# Designing a minibinder against a putative Bacillales DNA helicase

The target is a putative DNA helicase from Bacillales, possibly just one domain of it.

Target sequence: MSKQSIVTQQFFKDLFQLSKKEQKQVAKTIKLMEQDITHPSLNCHAVKGTPYHEVYVNMDIRIIFEFNEDLYVLFRAVHHDMLDRL

Starting minibinder: QEMSEEELYMVFLAFLVALRILNEDEEEEDDEERRRRRRLARRLLRALDDDDDDDDAFFDAAARFAAELRDEVEAYYEEQLERYLRRRRR

The predicted pose of the binder on its target:
Amino acid sequence: MSKQSIVTQQFFKDLFQLSKKEQKQVAKTIKLMEQDITHPSLNCHAVKGTPYHEVYVNMDIRIIFEFNEDLYVLFRAVHHDMLDRL
Amino acid sequence: QEMSEEELYMVFLAFLVALRILNEDEEEEDDEERRRRRRLARRLLRALDDDDDDDDAFFDAAARFAAELRDEVEAYYEEQLERYLRRRRR
């Protein structure tokens, strides 16, 4: 059973701040998430202390999302150093 | 060429619709409209997987997809919005 993705307004705002190349990489990552969330390159894991999960887009960019039944709800697409500031 | 926020939004909606189309189970109804939808979706996703230096190919294919399948992309947007609002409404 494949999952579908929902793009939130904040995810889109994050996406708009990224370069075209980075936006393409995010799209590739979403495709892989929908095909196989357990793929090793995604490094999918829970964000400690929150209901969110994250996957790696590349060495720098992370997607923050939540599982919702048969959906991925995409909340953020940010550089990993921004996450460390919290 | 810089994209507007609206253009980028339509690009990503088109991309998500293409993923949905290719993840659908094949139906017994195999008509020309369904074949056209799948061809457009495959073209878009092939442009995404191309690793050459032409990043514009993905965005151009997504814009073409949105232009060709406007009604379906708009319906998907309405579906996403309804699901999102239902989740917020308690």

Every structure and every change in binding described here comes from prediction, not measurement.

## The binder's helices and the target's lysines

What does L8V/F59A/A63L do to the starting design? It ranks about the same. In the binder's first helix, Leu8 lies against the target's Phe12, Leu15, Phe16 and Gln23, whereas the shorter valine reaches only Leu15. In helix 3, Ala59 gives up the ring's contacts with target Lys20 and Gln23, and position 63 stays off the interface. The contacts do not explain why these losses cost so little.

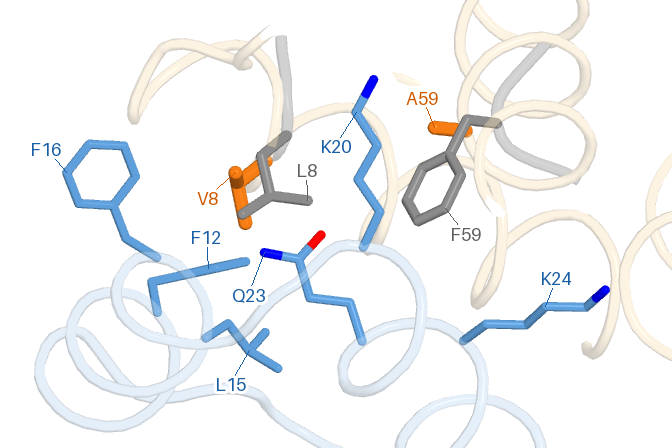
L8V and F59A near target Phe12, Leu15, Phe16, Lys20 and Gln23, with old side chains in gray, new ones in orange and target residues in blue. Throughout, dashed lines are the polar contacts of just the one model drawn; the description keeps to bonds found in a majority of the models.

How does D49M/D56A/R83A fare, with substitutions in helices 2, 3 and 4? The ranking hardly moves. The binder loses its salt bridges to the target's Lys31, Lys20 and Asp70, although Met49 still rests against Lys31. Exposed charge pairs compete with water, which may be why these seem dispensable.

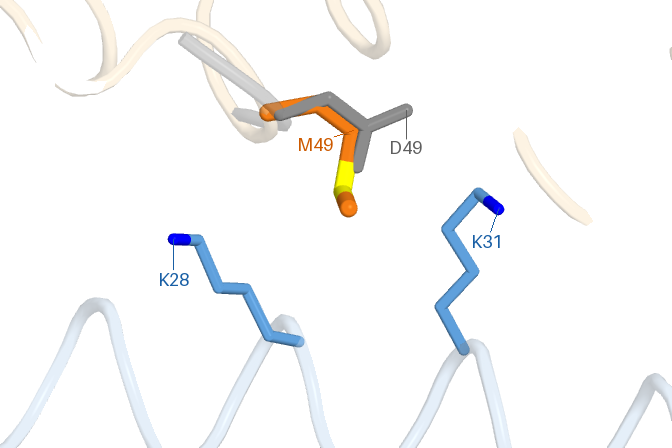
D49M beside target Lys28 and Lys31.

What happens with Y9F/A47D/L48Q? This trial ranks lower. Binder Phe9 keeps the tyrosine's contact with target Phe12, and Asp47 makes no lasting contact. In helix 2, Leu48 lies across the target's Lys24, Ala27 and Lys28, but glutamine only grazes Lys28 and Lys31. Lysine stems and an alanine methyl form a greasy surface that probably suits leucine better, though the other substitutions may contribute.

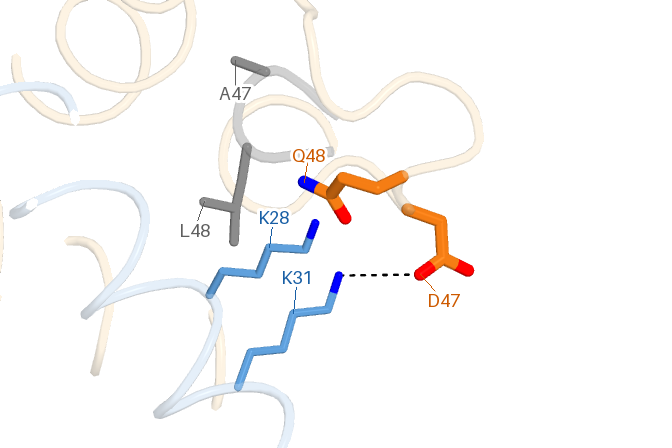
L48Q and A47D near target Lys28 and Lys31, with the old binder laid onto the new pose.

And A47Q/L48Q, confined to helix 2? It also ranks worse. Binder Gln47, like alanine, just brushes target Lys24. Gln48 now hydrogen-bonds to the backbone of target Ala27 and touches Lys28 and Lys31, apparently without making up for the leucine. L48Q is common to this trial and the previous one, making it the likelier cause, although position 47 changes in both.

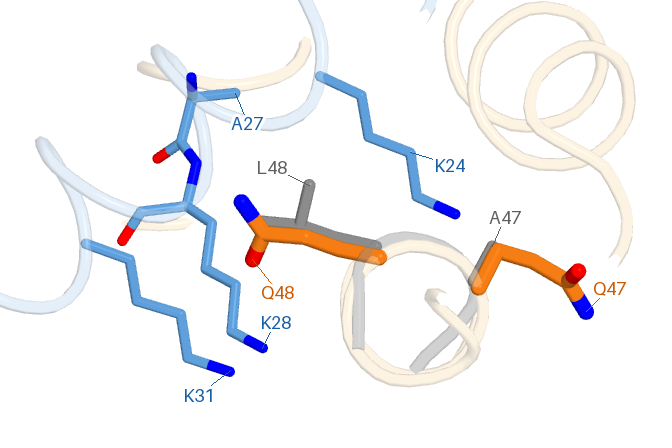
L48Q and A47Q with target Lys24, Ala27, Lys28 and Lys31.

What comes of L8Y/R20Y, both in helix 1? The model finds it less likely to bind. Binder Tyr20 makes fuller contact with target Gln4 than arginine does. Tyr8 still meets the target's Phe12, Phe16 and Gln23 but misses Leu15, and the binder's Phe12 and Phe15 lose touch with target Gln23 and Lys31, respectively. A bulky ring at position 8 may disturb how the helix sits.

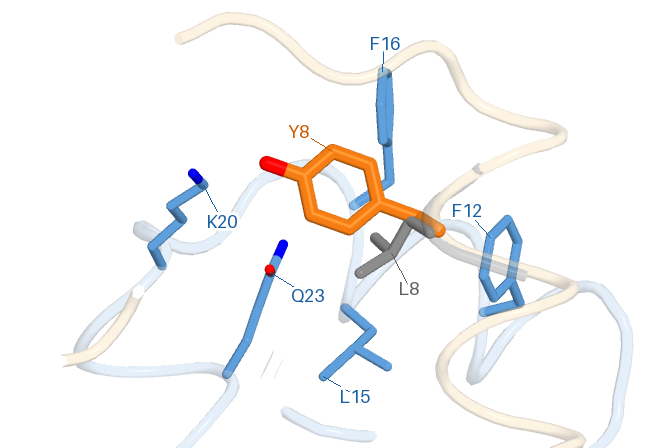
L8Y among target Phe12, Leu15, Phe16, Lys20 and Gln23.

## The edges of the interface

Where does E5P/Q80L rank? It comes out roughly level. Near the start of helix 1, where proline is usually tolerated, binder Pro5 keeps the glutamate's contact with target Phe16 but loses Phe12. In helix 4, Leu80 touches target Gln4 as well as the Ile6 that glutamine already reaches. Leucine is a natural partner for isoleucine, but the pair of substitutions brings no net gain.

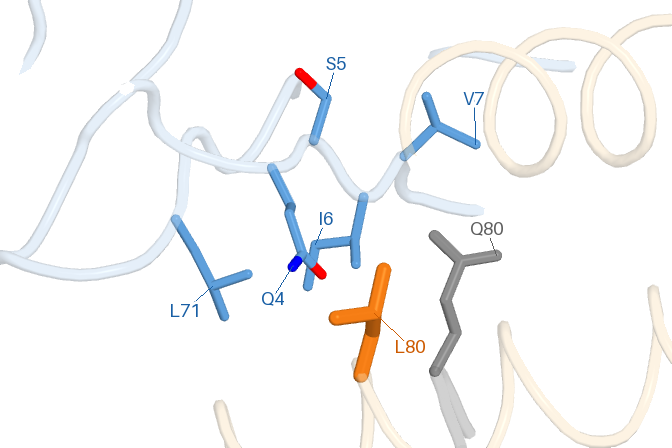
Q80L beside target Gln4, Ser5, Ile6, Val7 and Leu71.

What about E5P/D55I? Predicted binding is essentially unchanged. This time binder Pro5 touches both target Phe12 and Phe16. In helix 3, Ile55 trades the aspartate's salt bridge with target Lys24 for nonpolar contact with Lys20 and Lys21. A lysine offers both a charged tip and a hydrocarbon stem, and either seems acceptable here.

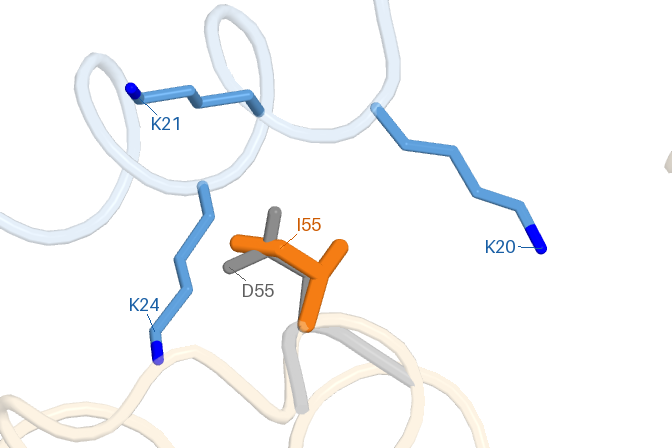
D55I with target Lys20, Lys21 and Lys24.

## Along helix 1 and its neighbors

How does L8R/F15Y/L19I compare with the working design? It ranks far lower. The model cannot place this binder reliably, so there are no new contacts to read. In the working design, Phe15 covers the target's Ala27, Ile30 and Lys31, and Leu19 leans on Lys31. Bringing a charge to the hydrophobic site around binder position 8 is a plausible problem, but the three substitutions cannot be separated.

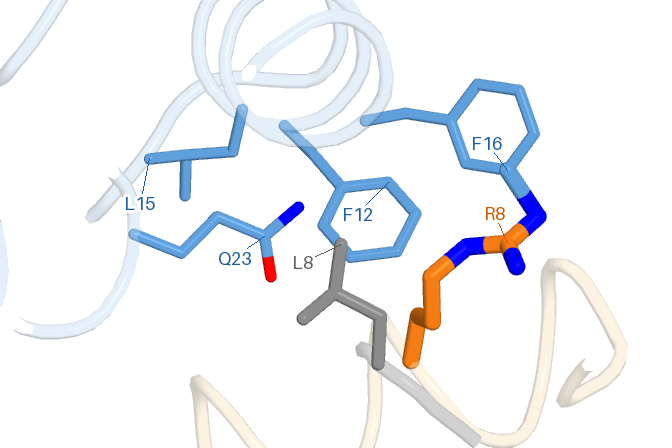
L8R with target Phe12, Leu15, Phe16 and Gln23.

What follows from L8R/L19F/L48F? Binding is predicted to be much weaker. The binder's Phe19 and Phe48 touch the same target residues as the leucines they replace. Arg8 hydrogen-bonds to target Gln23 and retains Phe16, but loses Phe12 and Leu15, while binder Phe15 parts from target Ile30. The shared arginine is the leading suspect, though the larger rings could also shift the fit.

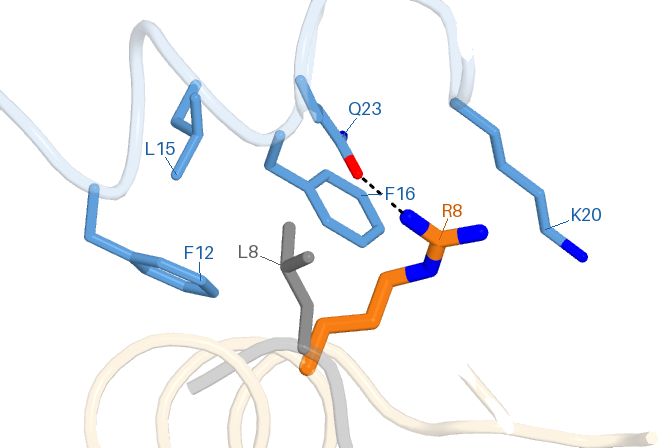
L8R among target Phe12, Leu15, Phe16, Lys20 and Gln23.

How does the model judge L8E/L48F/D50F? It, too, ranks far worse. Of the leucine's partners, binder Glu8 keeps only target Phe16. Phe48 preserves its contacts, while Phe50, in the loop after helix 2, loses the backbone hydrogen bond to target Lys24. Either charge at position 8 has now accompanied a large drop, suggesting a need for a nonpolar side chain, although L48F remains a possible contributor.

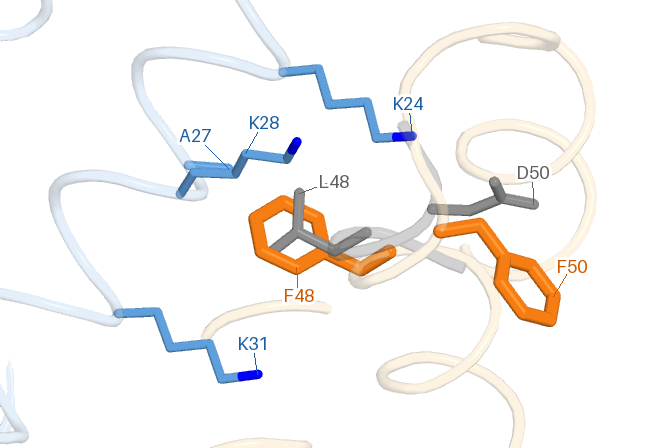
L48F and D50F near target Lys24, Ala27, Lys28 and Lys31.

What is the effect of E5P/L13Y? The design holds about the same rank. Binder Tyr13 reaches the target's Phe12, which Leu13 does not steadily touch, but binder positions 5 and 8 both let go of that ring. Contact seems to be redistributed rather than added.

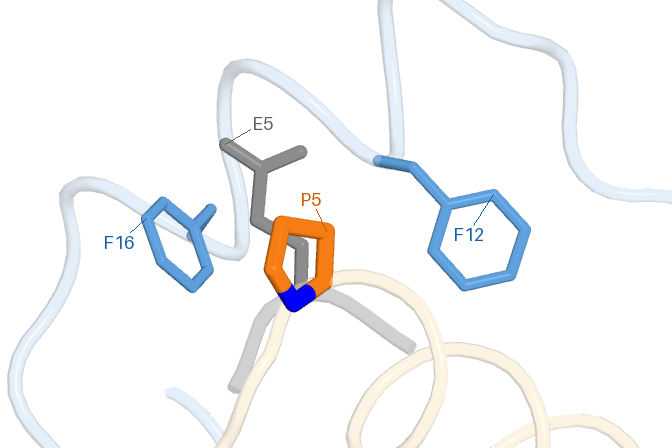
E5P beside target Phe12 and Phe16.

What does L8V/R20Y give? It ranks on a par with the working design. Binder Val8 touches only target Leu15 and Tyr20 lies against Gln4, while the binder's Leu13 and Leu16 pick up target Phe12 and Val7, respectively. This design differs from the lower-ranked L8Y/R20Y only at position 8, so valine is preferred to tyrosine there, presumably because a compact aliphatic group fits more easily.

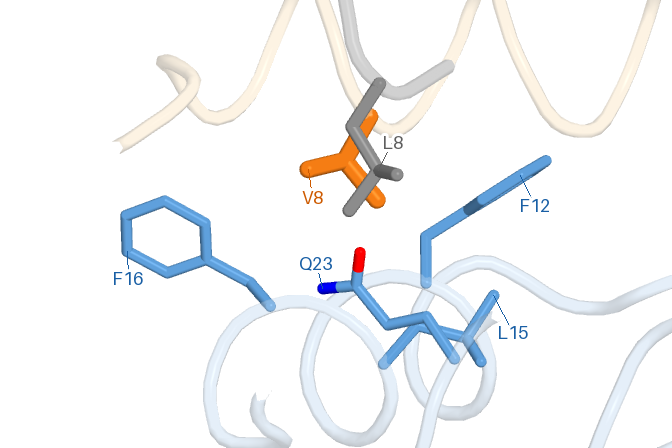
L8V with target Phe12, Leu15, Phe16 and Gln23.

How does E5D/D56S/F58R turn out? By the model it is far less likely to bind. No dependable arrangement of the complex emerges. Binder positions 5 and 56 have already been changed at little cost, albeit to other residues, which points toward F58R. In helix 3, Phe58 lies against target Lys24 and Ala27, so arginine would replace a hydrophobic ring with a positive charge beside a lysine.

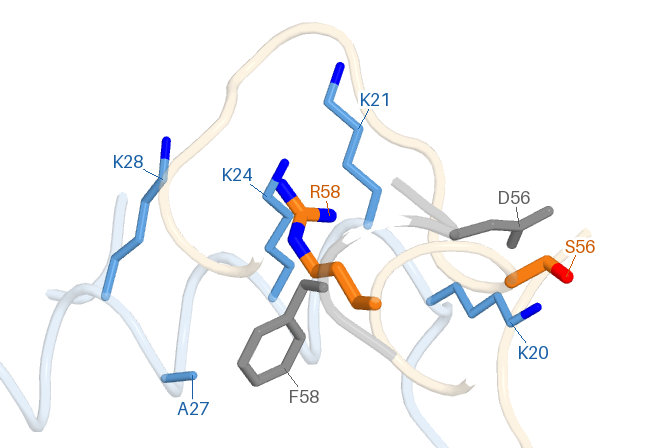
F58R and D56S near target Lys20, Lys21, Lys24, Ala27 and Lys28, with the variant laid onto the earlier design's pose.

Where does F15Y/R87K land? There is no clear change in rank. Binder Tyr15 stays against target Ala27 and hydrogen-bonds to its backbone, but gives up Ile30 and Lys31. In helix 4, Lys87 exchanges a hydrogen bond to target Asn68 for a salt bridge with Glu69. Since tyrosine is tolerated here, F15Y alone is unlikely to explain the drop with L8R/F15Y/L19I.

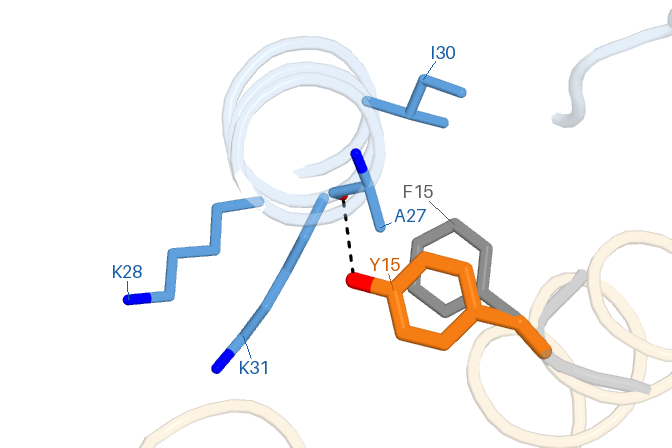
F15Y beside target Ala27, Lys28, Ile30 and Lys31.

## The target's N-terminal strand and the adjoining helices

What does Y9L/Q80L bring? It ranks higher and becomes the working design. Binder Leu9 touches target Phe12, as tyrosine does, and Leu80 adds target Gln4 to its contact with Ile6. Both put an aliphatic side chain against a hydrophobic partner, which may help. Q80L made no difference alongside E5P, however, and the contacts do not reveal which substitution matters.

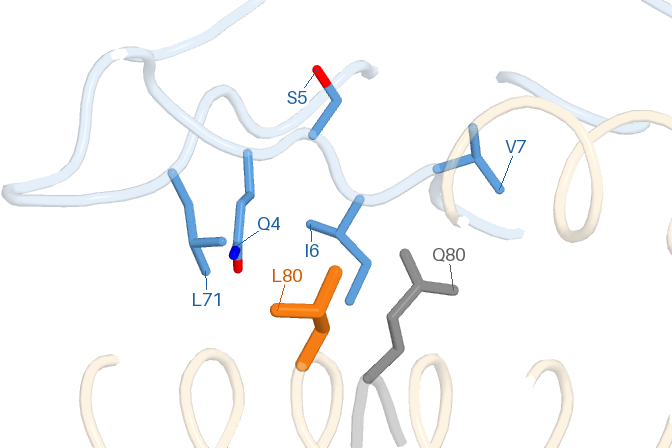
Q80L next to target Gln4, Ser5, Ile6, Val7 and Leu71.

How does E5A/F12R affect this new working design? It is predicted to bind much more weakly. Binder Ala5 only skims target Phe16. The binder's Phe12 sits among target Leu15, Gln23, Ala27 and Ile30, whereas arginine keeps Leu15 and hydrogen-bonds to Gln23 but abandons the rest. With position 5 tolerant of proline, the likelier cause is a charge in this largely hydrophobic site.

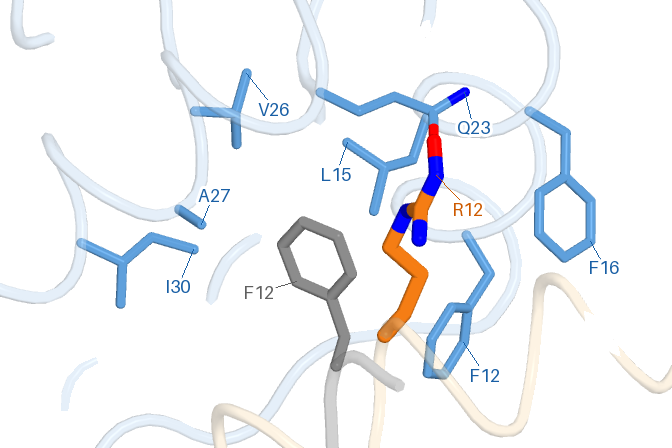
F12R among target Phe12, Leu15, Phe16, Gln23, Val26, Ala27 and Ile30.

What happens with L9I/D55V? It ranks much like the working design. Binder Ile9 maintains contact with target Phe12. Val55 drops the salt bridge to target Lys24 and rests against Lys20 and Lys21, as isoleucine did, again suggesting that this charge is optional.

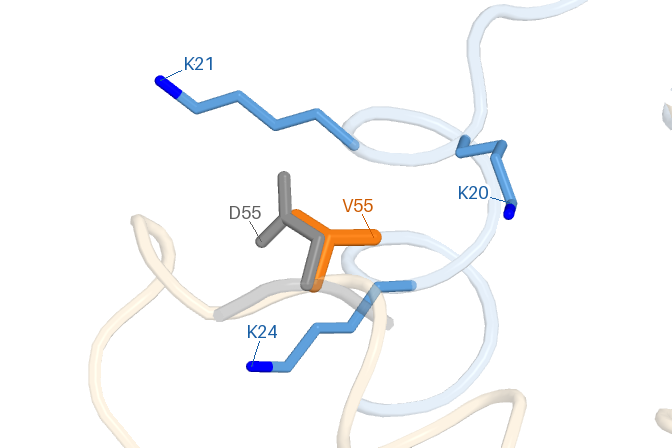
D55V with target Lys20, Lys21 and Lys24.

And what of D49S/Y77T? The rank stays about where it is. Binder Ser49 makes only slight contact with target Lys31 in place of a salt bridge. In helix 4, Thr77 loses the tyrosine's contact with target Ile6 and its hydrogen bond to the Val7 backbone. Neither original side chain appears essential.

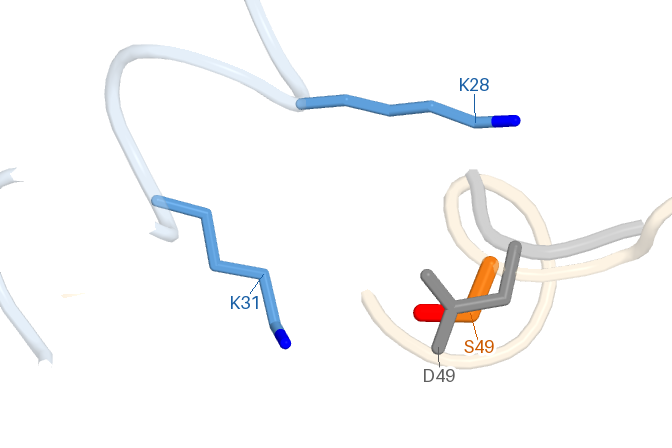
D49S near target Lys28 and Lys31.

How does L8V/L9I/Y84W fare? It ranks better and becomes the working design. Binder Val8 touches target Leu15, Phe16 and Gln23, and Ile9 stays on Phe12. The biggest change is in helix 4: Tyr84 touches target Val73, whereas tryptophan spreads over Val7, Thr8, Gln9 and Phe12 and hydrogen-bonds to the Val7 backbone. Its broad ring and NH donor plausibly drive the gain, since L8V and L9I each appeared in neutral trials, but Y84W is never tested alone.

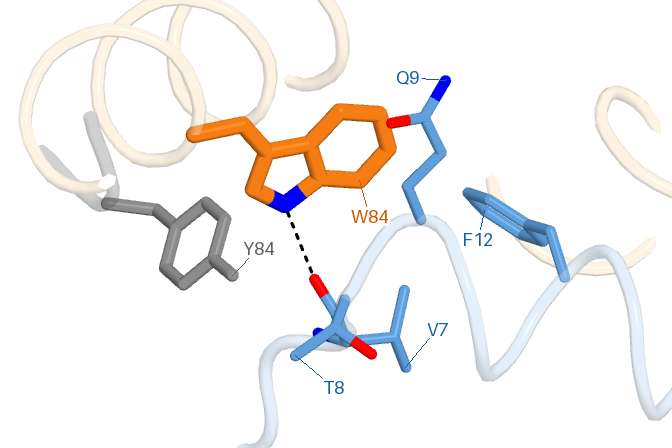
Y84W with target Val7, Thr8, Gln9 and Phe12, the old binder laid onto the new pose.

## What this target wants from a binder

The best design overall carries L8V/Y9I/Q80L/Y84W. It ranks higher than the starting design, and its interface is predicted with confidence.

Final sequence: QEMSEEEVIMVFLAFLVALRILNEDEEEEDDEERRRRRRLARRLLRALDDDDDDDDAFFDAAARFAAELRDEVEAYYEELLERWLRRRRR

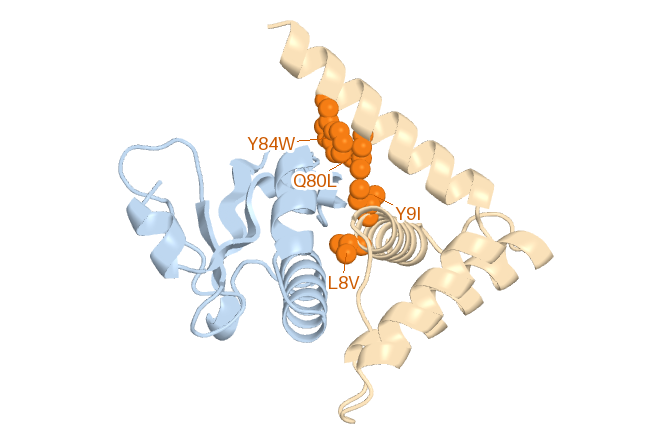
The final complex, with the target in pale blue, the binder in pale orange and side chains that differ from the start as orange spheres.

The predictions favor a hydrophobic face on binder helix 1: valine or leucine at 8 against target Leu15 and Phe16, leucine or isoleucine at 9 against target Phe12, phenylalanine at 12 against target Leu15 and Ala27, and an aromatic ring at 15 beside target Ala27. Binder Leu48 and Phe58 extend this nonpolar contact over target Ala27 and the neighboring lysine stems. On helix 4, the favored combination has Leu80 against target Ile6 and Trp84 along the stretch from target Val7 to Phe12.

The salt bridges from binder positions 49, 55, 56 and 83 look replaceable. The substitutions to avoid, judging from trials that each change several residues, are a charge or tyrosine at binder position 8, arginine at 12 or 58, and glutamine at 48. At these hydrophobic sites, the predictions favor a well-fitted nonpolar side chain even where a polar one can form a new hydrogen bond.